The target was the phage virion morphogenesis protein from Aurantimonas coralicida.

Target sequence: MPAEIEIDLRGLDKAMKRALKAGTDLRPAFRKLRTPLRKDQKDHMRAQSGPGGKWPGLSTATVEKRLKMGGRRGALTKKGKRRKSSKRKLNFMLSSSFLKGIKTRIFPTLIGIRAIGDVAALHQGGGKVGGGVTVPQREFLWISDPLFARALRTFAKHLASAFEGKRL

Starting minibinder sequence: RRRYATVFLPLNAEESLKIMKLFFRLRVSDAKASAKSEDDEKERELAIEYLEEYLEKQKEVEKEELKEIEEFLKDDDDDDDDDDD

Folding the sequences together gives this model.
């Protein structure tokens, strides 16, 4: 007698229930993405680039002011000599305290990234400040194409693992 | 009080729905292509029922999530620092 293939609807029902729960709760997948996501933001800041390319540079007035300043952000020593590393101090948002202020929060269907502070908000969106000065947009919170592709693979694996009854 | 920039990763509710719809459609399509029996039709019907339940449950999850997102964003509205003045 030929072998009869019988569909196990009870097993399929359980597998689909697991997939349903996993699809309405993506937090395990987002937890796996948290570290790559933070690295992606740091890479944007190191590259000084937004989704459309390199950020606008400092205004001429700002560069001239910083070239004359002392201290951490200034280009001059206390004796008024030009620091060898003054070019690095003209870069935006590279301080370790700013990077530590980038927080993530995981929700069932999305992950949020925020950077705390008026300076972060101003650069992310651009805008006007006192005296009619316009600060150009320097978008630092954004998702690279490679990270987005990784997220989709991670999400698909999360669903497939749940369906197969594997640990998430 | 503080102000901040916020961005959300694009795997939001809409992207979840697209992937879940594809996932269930692939299962339904596979069953239909592999065999033409009463048991395969029952498998297809079960997959359709779970897709419908997913869509309903996703709306509930998005509602509750929106409340949590609003709480997450609320500190920005109430926490002004006037040092710039």
């Amino acid at each position: 007698m030929p072998a009869e293939i019988e569909i196990d609807l009870r097993g399929l029902d359980k597998a689909m229930k697991r997939a349903l729960k996993a699809g309405t709760d993506l937090r395990p997948a987002f937890r796996k993405l948290r570290t790559p996501l933070r690295k992606d933001q740091k890479d944007h800041m190191r590259a000084q680039s937004g989704p459309g390319g390199k950020w606008p540079g400092l205004s001429t007035a700002t560069v001239e002011k910083r070239l004359k300043m002392g201290g951490r952000r200034g280009a001059l020593t206390k004796k008024g000599k030009r620091r060898k590393s003054s070019k690095r101090k003209l870069n935006f948002m590279l301080s370790s305290s700013f990077l530590k202020g980038i927080k993530t929060r995981i929700f069932p269907t999305l992950i949020g990234i925020r950077a705390i502070g008026d300076v972060a908000a101003l650069h992310q969106g651009g805008g006007k400040v006192g005296g009619g000065v316009t600060v150009p947009q320097r978008e630092f919170l954004w998702i690279s194409d490679p990270l987005f592709a990784r997220a989709l693979r991670t999400f698909a694996k999360h669903l497939a693992s749940a369906f197969e009854g594997k640990r998430l | 009080r503080r102000r901040y920039a916020t961005v959300f990763l694009p795997l939001n509710a809409e992207e979840s729905l697209k992937i879940m719809k594809l996932f269930f459609r692939l299962r339904v399509s596979d069953a239909k292509a592999s065999a033409k029996s009463e048991d395969d039709e029952k498998e297809r019907e079960l997959a359709i029922e779970y897709l419908e339940e997913y869509l309903e449950k996703q709306k509930e999850v998005e509602k509750e999530e929106l409340k949590e997102i609003e709480e997450f964003l609320k500190d920005d509205d109430d926490d002004d620092d006037d040092d710039d003045d």

All structures and effects on binding below are predictions from a model, and none was measured.

## Step 1: K32->F

K32, in the binder's first helix, had no steady contact with the target. With K32->F, the predicted bond with the target was weaker than in the starting design, which remained the current lead. The model could not place the variant confidently, and the contacts offered no explanation.

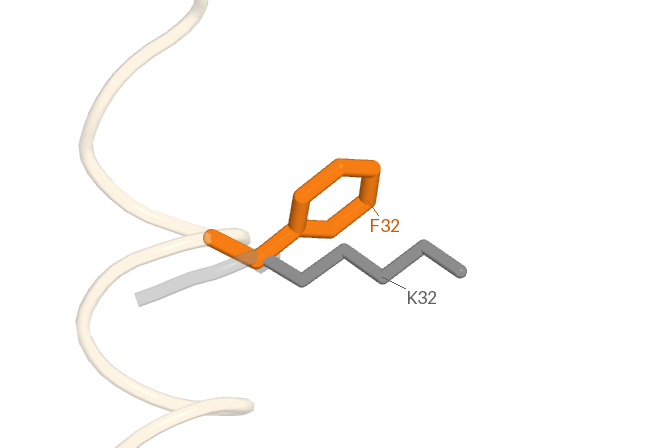
K32->F laid onto the earlier pose, with the old side chain gray, the new one orange, and no target residue (blue in the close-ups) near enough to draw. In every panel, a dashed line is a polar contact in that particular model; the text goes by what most predictions agree on, which may be fewer bonds.

## Step 2: R3->K and R27->H

Binder loop residue R3 made a backbone hydrogen bond to target G117 and a salt bridge to D118, while R27, in the first helix, rested on target F163. The pair's predicted standing was below the current lead, and it was dropped. No reliable pose emerged. Lysine keeps the charge at position 3, so histidine's shorter reach may have mattered, but neither mutation was tested alone.

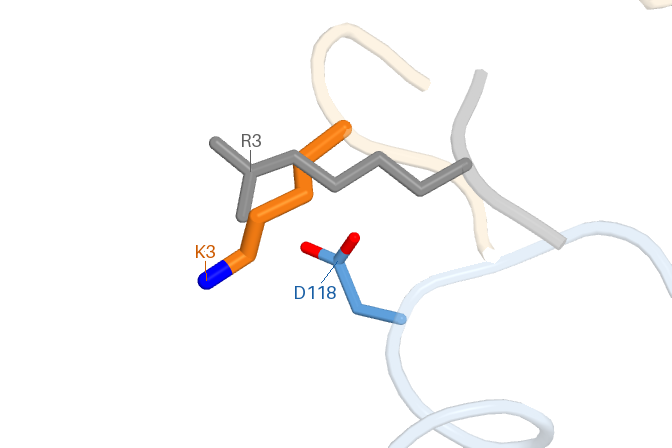
R3->K beside target D118.

## Step 3: D83->K

D83, in the binder's acidic tail, had no lasting target contact. The variant's predicted binding roughly paralleled the current lead, which was kept. K83 found no partner either, and although a few contacts elsewhere lapsed, the charge here seemed to matter little.

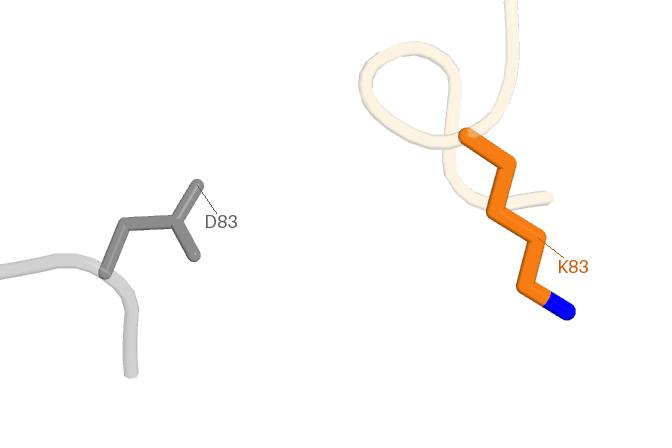
D83->K, with the old binder laid onto the new pose and no target residue close enough to draw.

## Step 4: Y4->Q and Y50->K

Y4, on the binder's strand, lay against target R114 and I116. Y50, in the second helix, hydrogen-bonded to target D13 and touched M16, K17 and L20. If both mutations were made, binding would probably be severely compromised, so neither was kept. The pose became uncertain. Lysine could plausibly pair with D13, but would not replace a ring's broad contact with that target helix.

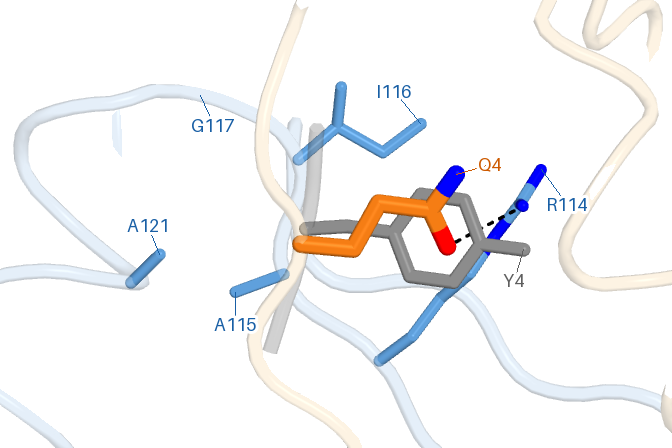
Y4->Q near target R114, A115, I116, G117 and A121.

## Step 5: Y50->F and V61->Y

Both sites lay in the binder's second helix, Y50 against target D13, M16, K17 and L20, and V61 against P108. In this variant, the modelled bond was far weaker than in the current lead, which stayed. There was no dependable pose. Phenylalanine lacks the hydroxyl to bond with D13, and tyrosine may have crowded P108; either could have been responsible.

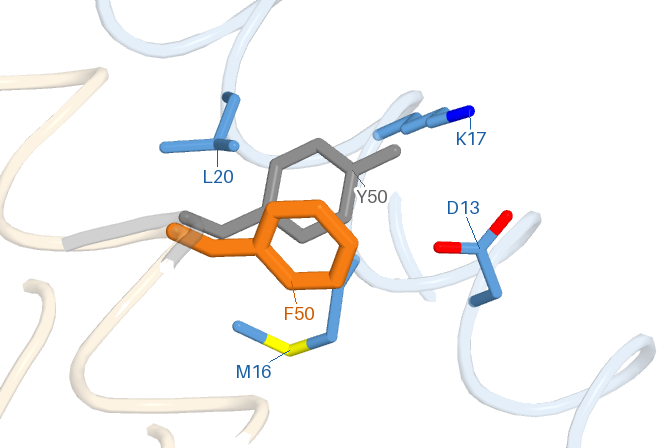
Y50->F among target D13, M16, K17 and L20.

## Step 6: A13->G and E68->I

Binder loop residue A13 only grazed target T109, and E68, in the second helix, leaned on target F107. This set ranked below the current lead in predicted binding and was discarded. Its placement was uncertain. Glycine may have loosened the loop and isoleucine is less suited to a helix, though the contacts did not settle the cause.

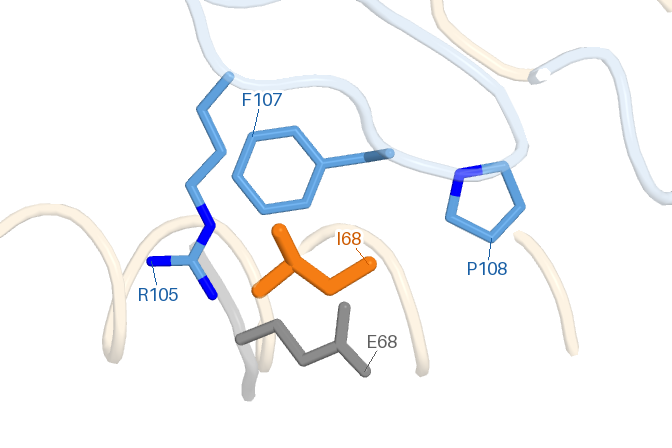
E68->I laid onto the earlier pose, near target R105, F107 and P108.

## Step 7: R3->L and E65->D

R3 engaged target G117 and D118. E65, in the binder's second helix, touched target P108 and hydrogen-bonded to both the backbone and side chain of T109. The variant's computed binding fell far short of the current lead, and it was set aside. No convincing pose was found. Aspartate, one carbon shorter, may have failed to reach T109, while leucine also gave up the salt bridge.

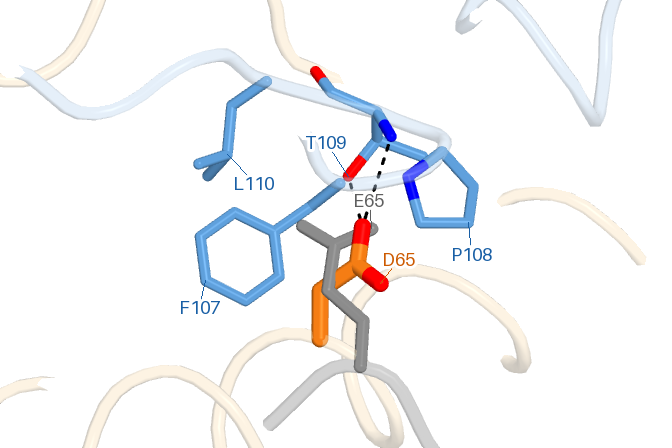
E65->D beside target F107, P108, T109 and L110.

## Step 8: Y4->Q and R27->K

Binder Y4 covered target R114 and I116, and binder R27 met F163. With these two mutations, binding would probably be improved, and the variant became the current lead. Q4 gained a hydrogen bond to R114, while K27 still lay on F163. An amide suits arginine's hydrogen-bond donors, though the credit could not be divided. In hindsight, Y50->K was the likelier liability in step 4.

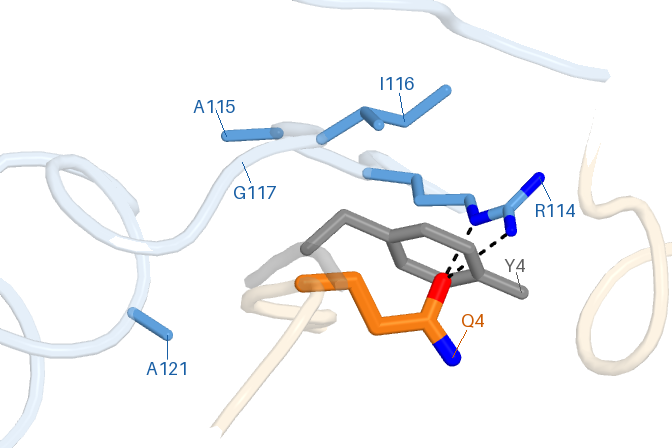
Y4->Q with target R114, A115, I116, G117 and A121.

## Step 9: R3->P and E43->A

In the current lead, R3 held only its backbone bond to target G117. E43, in the binder's second helix, touched target L12. The predicted bond was stronger in this variant, which took over as the current lead. P3 kept the backbone bond and settled against D118, whereas A43 made no steady contact. The backbone of binder L73 also bonded to target R114. Proline may have stiffened the approach to the strand, or removing a charge beside nonpolar L12 may have helped.

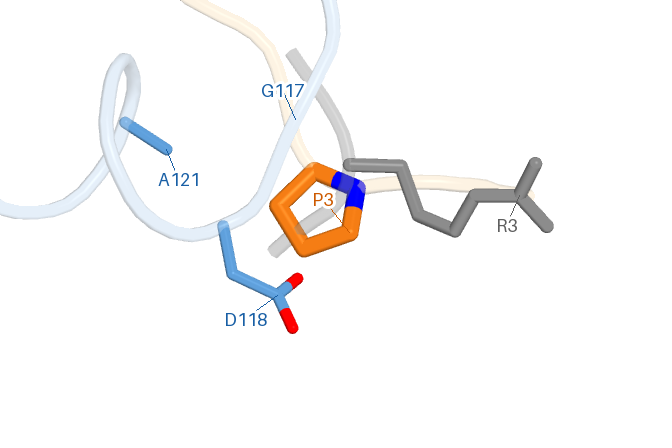
R3->P near target G117, D118 and A121.

## Step 10: F8->I and S16->Y

F8, on the binder's strand, lay over target L110 and G112, and S16, in the first helix, touched target F155. The set's predicted standing was far below the current lead, so it was dropped. The model found no trustworthy pose. Isoleucine may not fill the space above a glycine as a flat ring does, and tyrosine may have been too large beside F155.

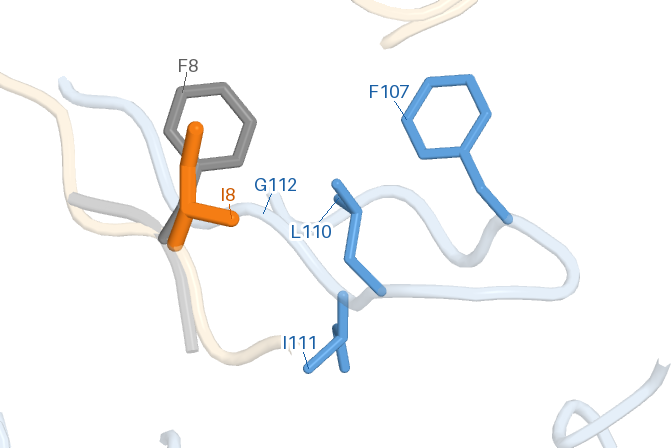
F8->I near target F107, L110, I111 and G112.

## Step 11: F24->Y and L73->K

F24, in the binder's first helix, pressed on target M16, and L73, in the second, bonded through its backbone to target R114. The variant's predicted binding badly underperformed the current lead, and neither mutation was retained. Y24 left M16 and merely brushed F163, while K73 hardly met R114. A hydroxyl probably suited this nonpolar patch poorly, and lysine may have been repelled by the arginine.

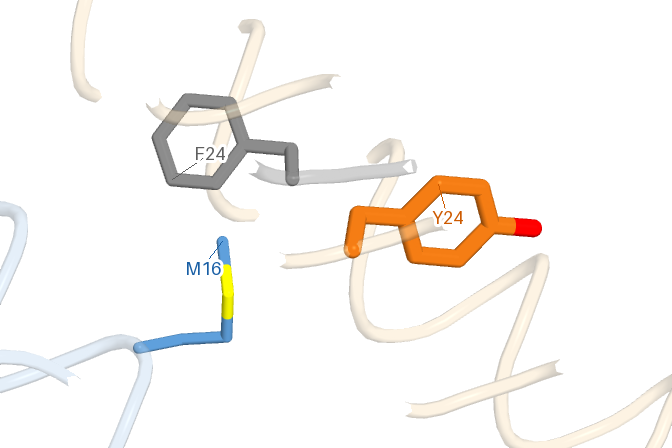
F24->Y beside target M16.

## Step 12: D85->Q

D85, the binder's last residue, made only glancing contact with target K100. If this mutation were made, binding would probably be compromised, so the current lead stood. Q85 had no steady partner, and binder L73 lost its bond to R114. A weak attraction to the lysine may have been lost, but so faint a contact explained little.

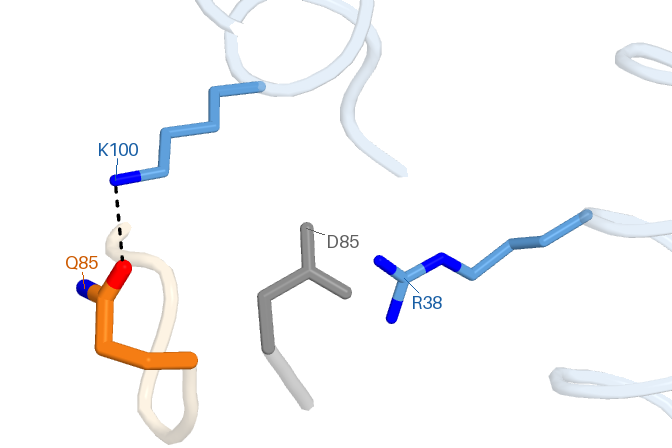
D85->Q near target R38 and K100.

## Step 13: Y54->M and I69->V

In the binder's second helix, Y54 covered target L20, G23 and T24 and hydrogen-bonded to the G23 backbone, while I69 touched target F107 and L110. The modelled bond was weaker than in the current lead, and the pair was dropped. M54 lost T24 and the hydrogen bond, although binder Q58 picked up a bond to G23. V69 reached only F107. Both smaller side chains covered less target surface, a plausible cause.

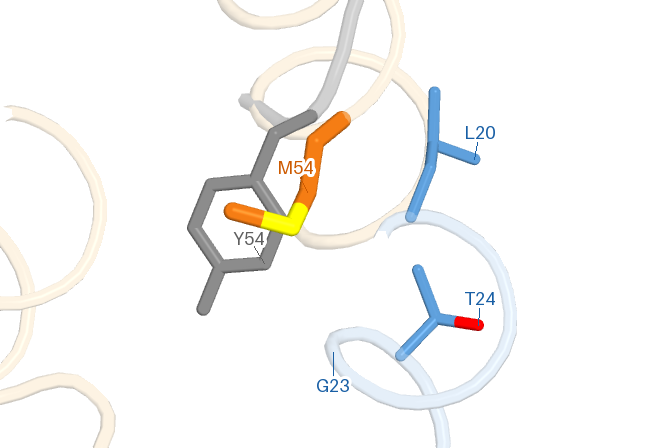
Y54->M against target L20, G23 and T24.

## Step 14: F72->W

F72, late in the binder's second helix, lay on target R105, F107, G112 and R114, with a backbone bond to R114. In predicted standing, this mutation outperformed the current lead and was carried forward. W72 kept all those contacts and added I113. The larger ring probably covered the target's sheet more fully, and indole is well suited to lying against arginines. The gain came despite the loss of binder L73's bond to R114.

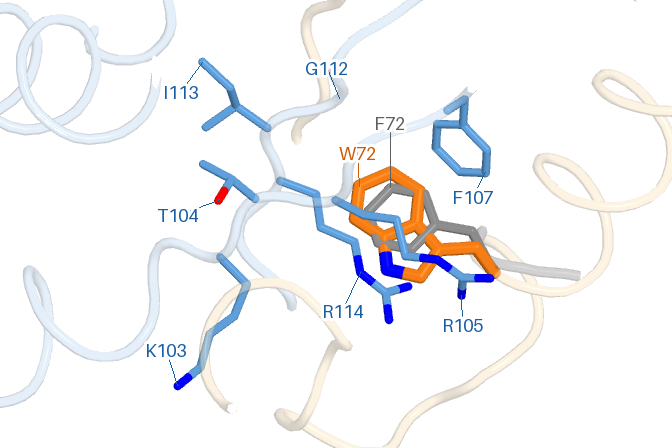
F72->W over target K103, T104, R105, F107, G112, I113 and R114.

## Step 15: E65->H and D82->Y

Binder E65 touched the target loop from F107 to L110 and hydrogen-bonded to T109. In the tail, D82 made a backbone bond to target R34. The variant's computed binding lagged far behind the current lead, which was kept. H65 retained only P108, and Y82 had no steady contact. Together with step 7, this suggested that T109 needs glutamate's reach and acceptor oxygens, though both tests included a second mutation.

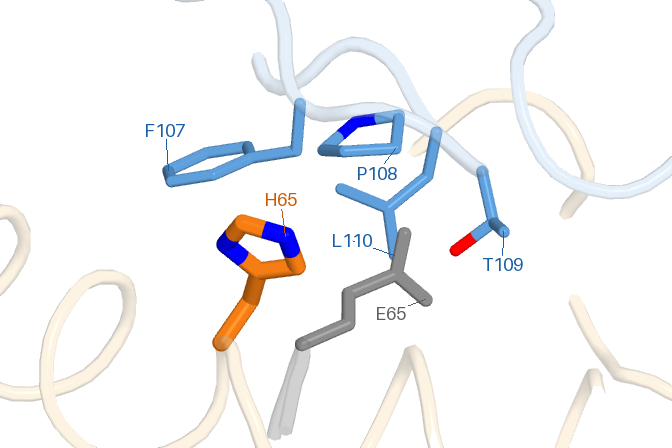
E65->H beside target F107, P108, T109 and L110.

## Step 16: T6->V and F23->I

T6, on the binder's strand, touched target R114. F23, in the first helix, nestled among target A19, L159, A160 and F163. With both mutations, binding would probably be impaired, so the current lead was unchanged. V6 still met R114, but I23 no longer reached A19. Isoleucine probably filled the space between the target helices less well.

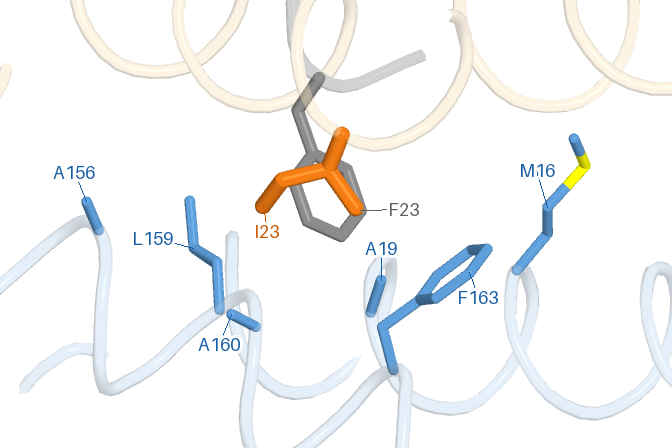
F23->I among target M16, A19, A156, L159, A160 and F163.

## Step 17: A31->R

A31, in the binder's first helix, sat against target L12. The predicted bond was weaker with arginine than in the current lead, and the mutation was discarded. R31 only skimmed I7 and L12. Binder K27 lost contact with M16, and binder E53 lost its salt bridge to K17. A long, charged side chain seemed to disturb this nonpolar spot and its surroundings.

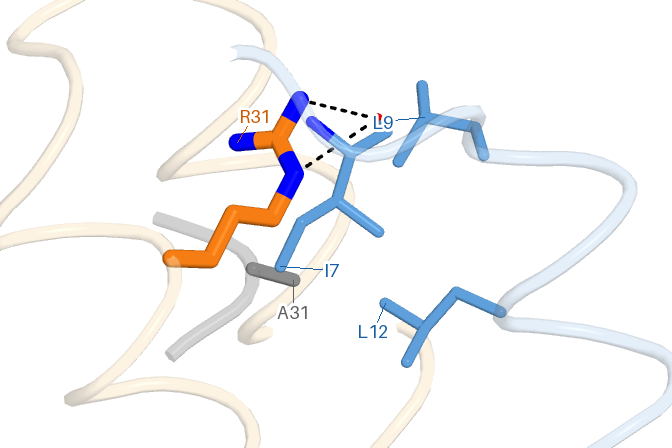
A31->R near target I7, L9 and L12.

## Step 18: F23->I and D75->S

Binder F23 contacted target A19, L159, A160 and F163, and D75, in the tail, bonded through its backbone to target R114. The set stood below the current lead in predicted binding and was not kept. S75 added a hydrogen bond to R114, but I23 lost A19 and A160. A second decline with F23->I pointed to the missing ring, without isolating it.

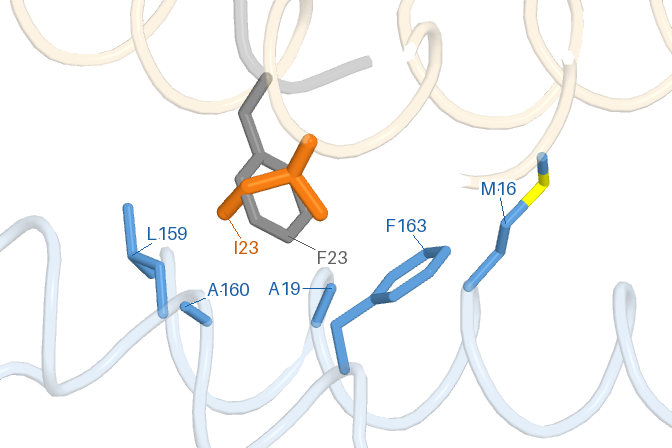
F23->I near target M16, A19, L159, A160 and F163.

## Final design and what the target wants

The best design came from step 14 and carried R3->P, Y4->Q, R27->K, E43->A and F72->W. Its predicted binding was far better than the starting design's, with a confidently modelled interface.

Final sequence: RRPQATVFLPLNAEESLKIMKLFFRLKVSDAKASAKSEDDEKARELAIEYLEEYLEKQKEVEKEELKEIEEWLKDDDDDDDDDDD

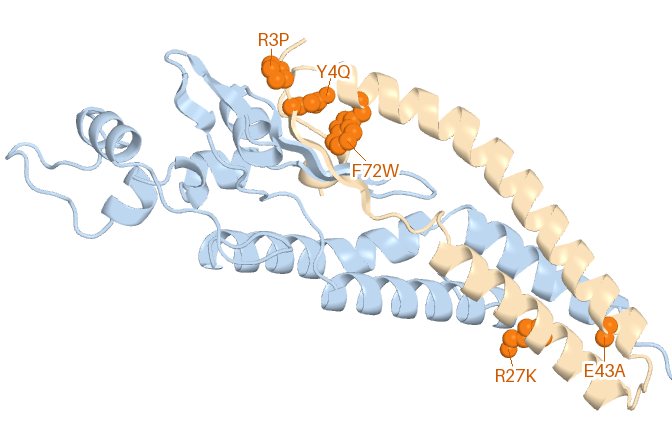
The final complex, with the target pale blue, the binder pale orange and the side chains that differ from the start as orange spheres.

The predictions favored a binder strand running along the target's sheet, with binder P3, A5, V7 and L9 making backbone bonds to target G117, A115, I113 and I111. Around it, they favored a hydrogen-bond acceptor at binder position 4 for target R114, a flat ring at 8 over G112, and a large aromatic at 72. Tryptophan there was the only gain traced to a single mutation.

Against the target's helices, the preferred binder had nonpolar L11, I19 and M20 near target F30, L152, F155 and L159, and phenylalanines at 23 and 24 facing F163, A19 and M16. It also had a long side chain at 27, a small one at 31, and tyrosines at 50 and 54 along target D13 to T24. Glutamate at binder position 65 appeared to anchor the target's T109 loop.

The predictions disfavored a bulky, charged residue at binder position 31 and removal of the terminal aspartate. With less certainty, since these mutations came in pairs, they also argued against shrinking the aromatic residues at 8, 23 and 54, adding a hydroxyl at 24, and replacing Y50 or E65.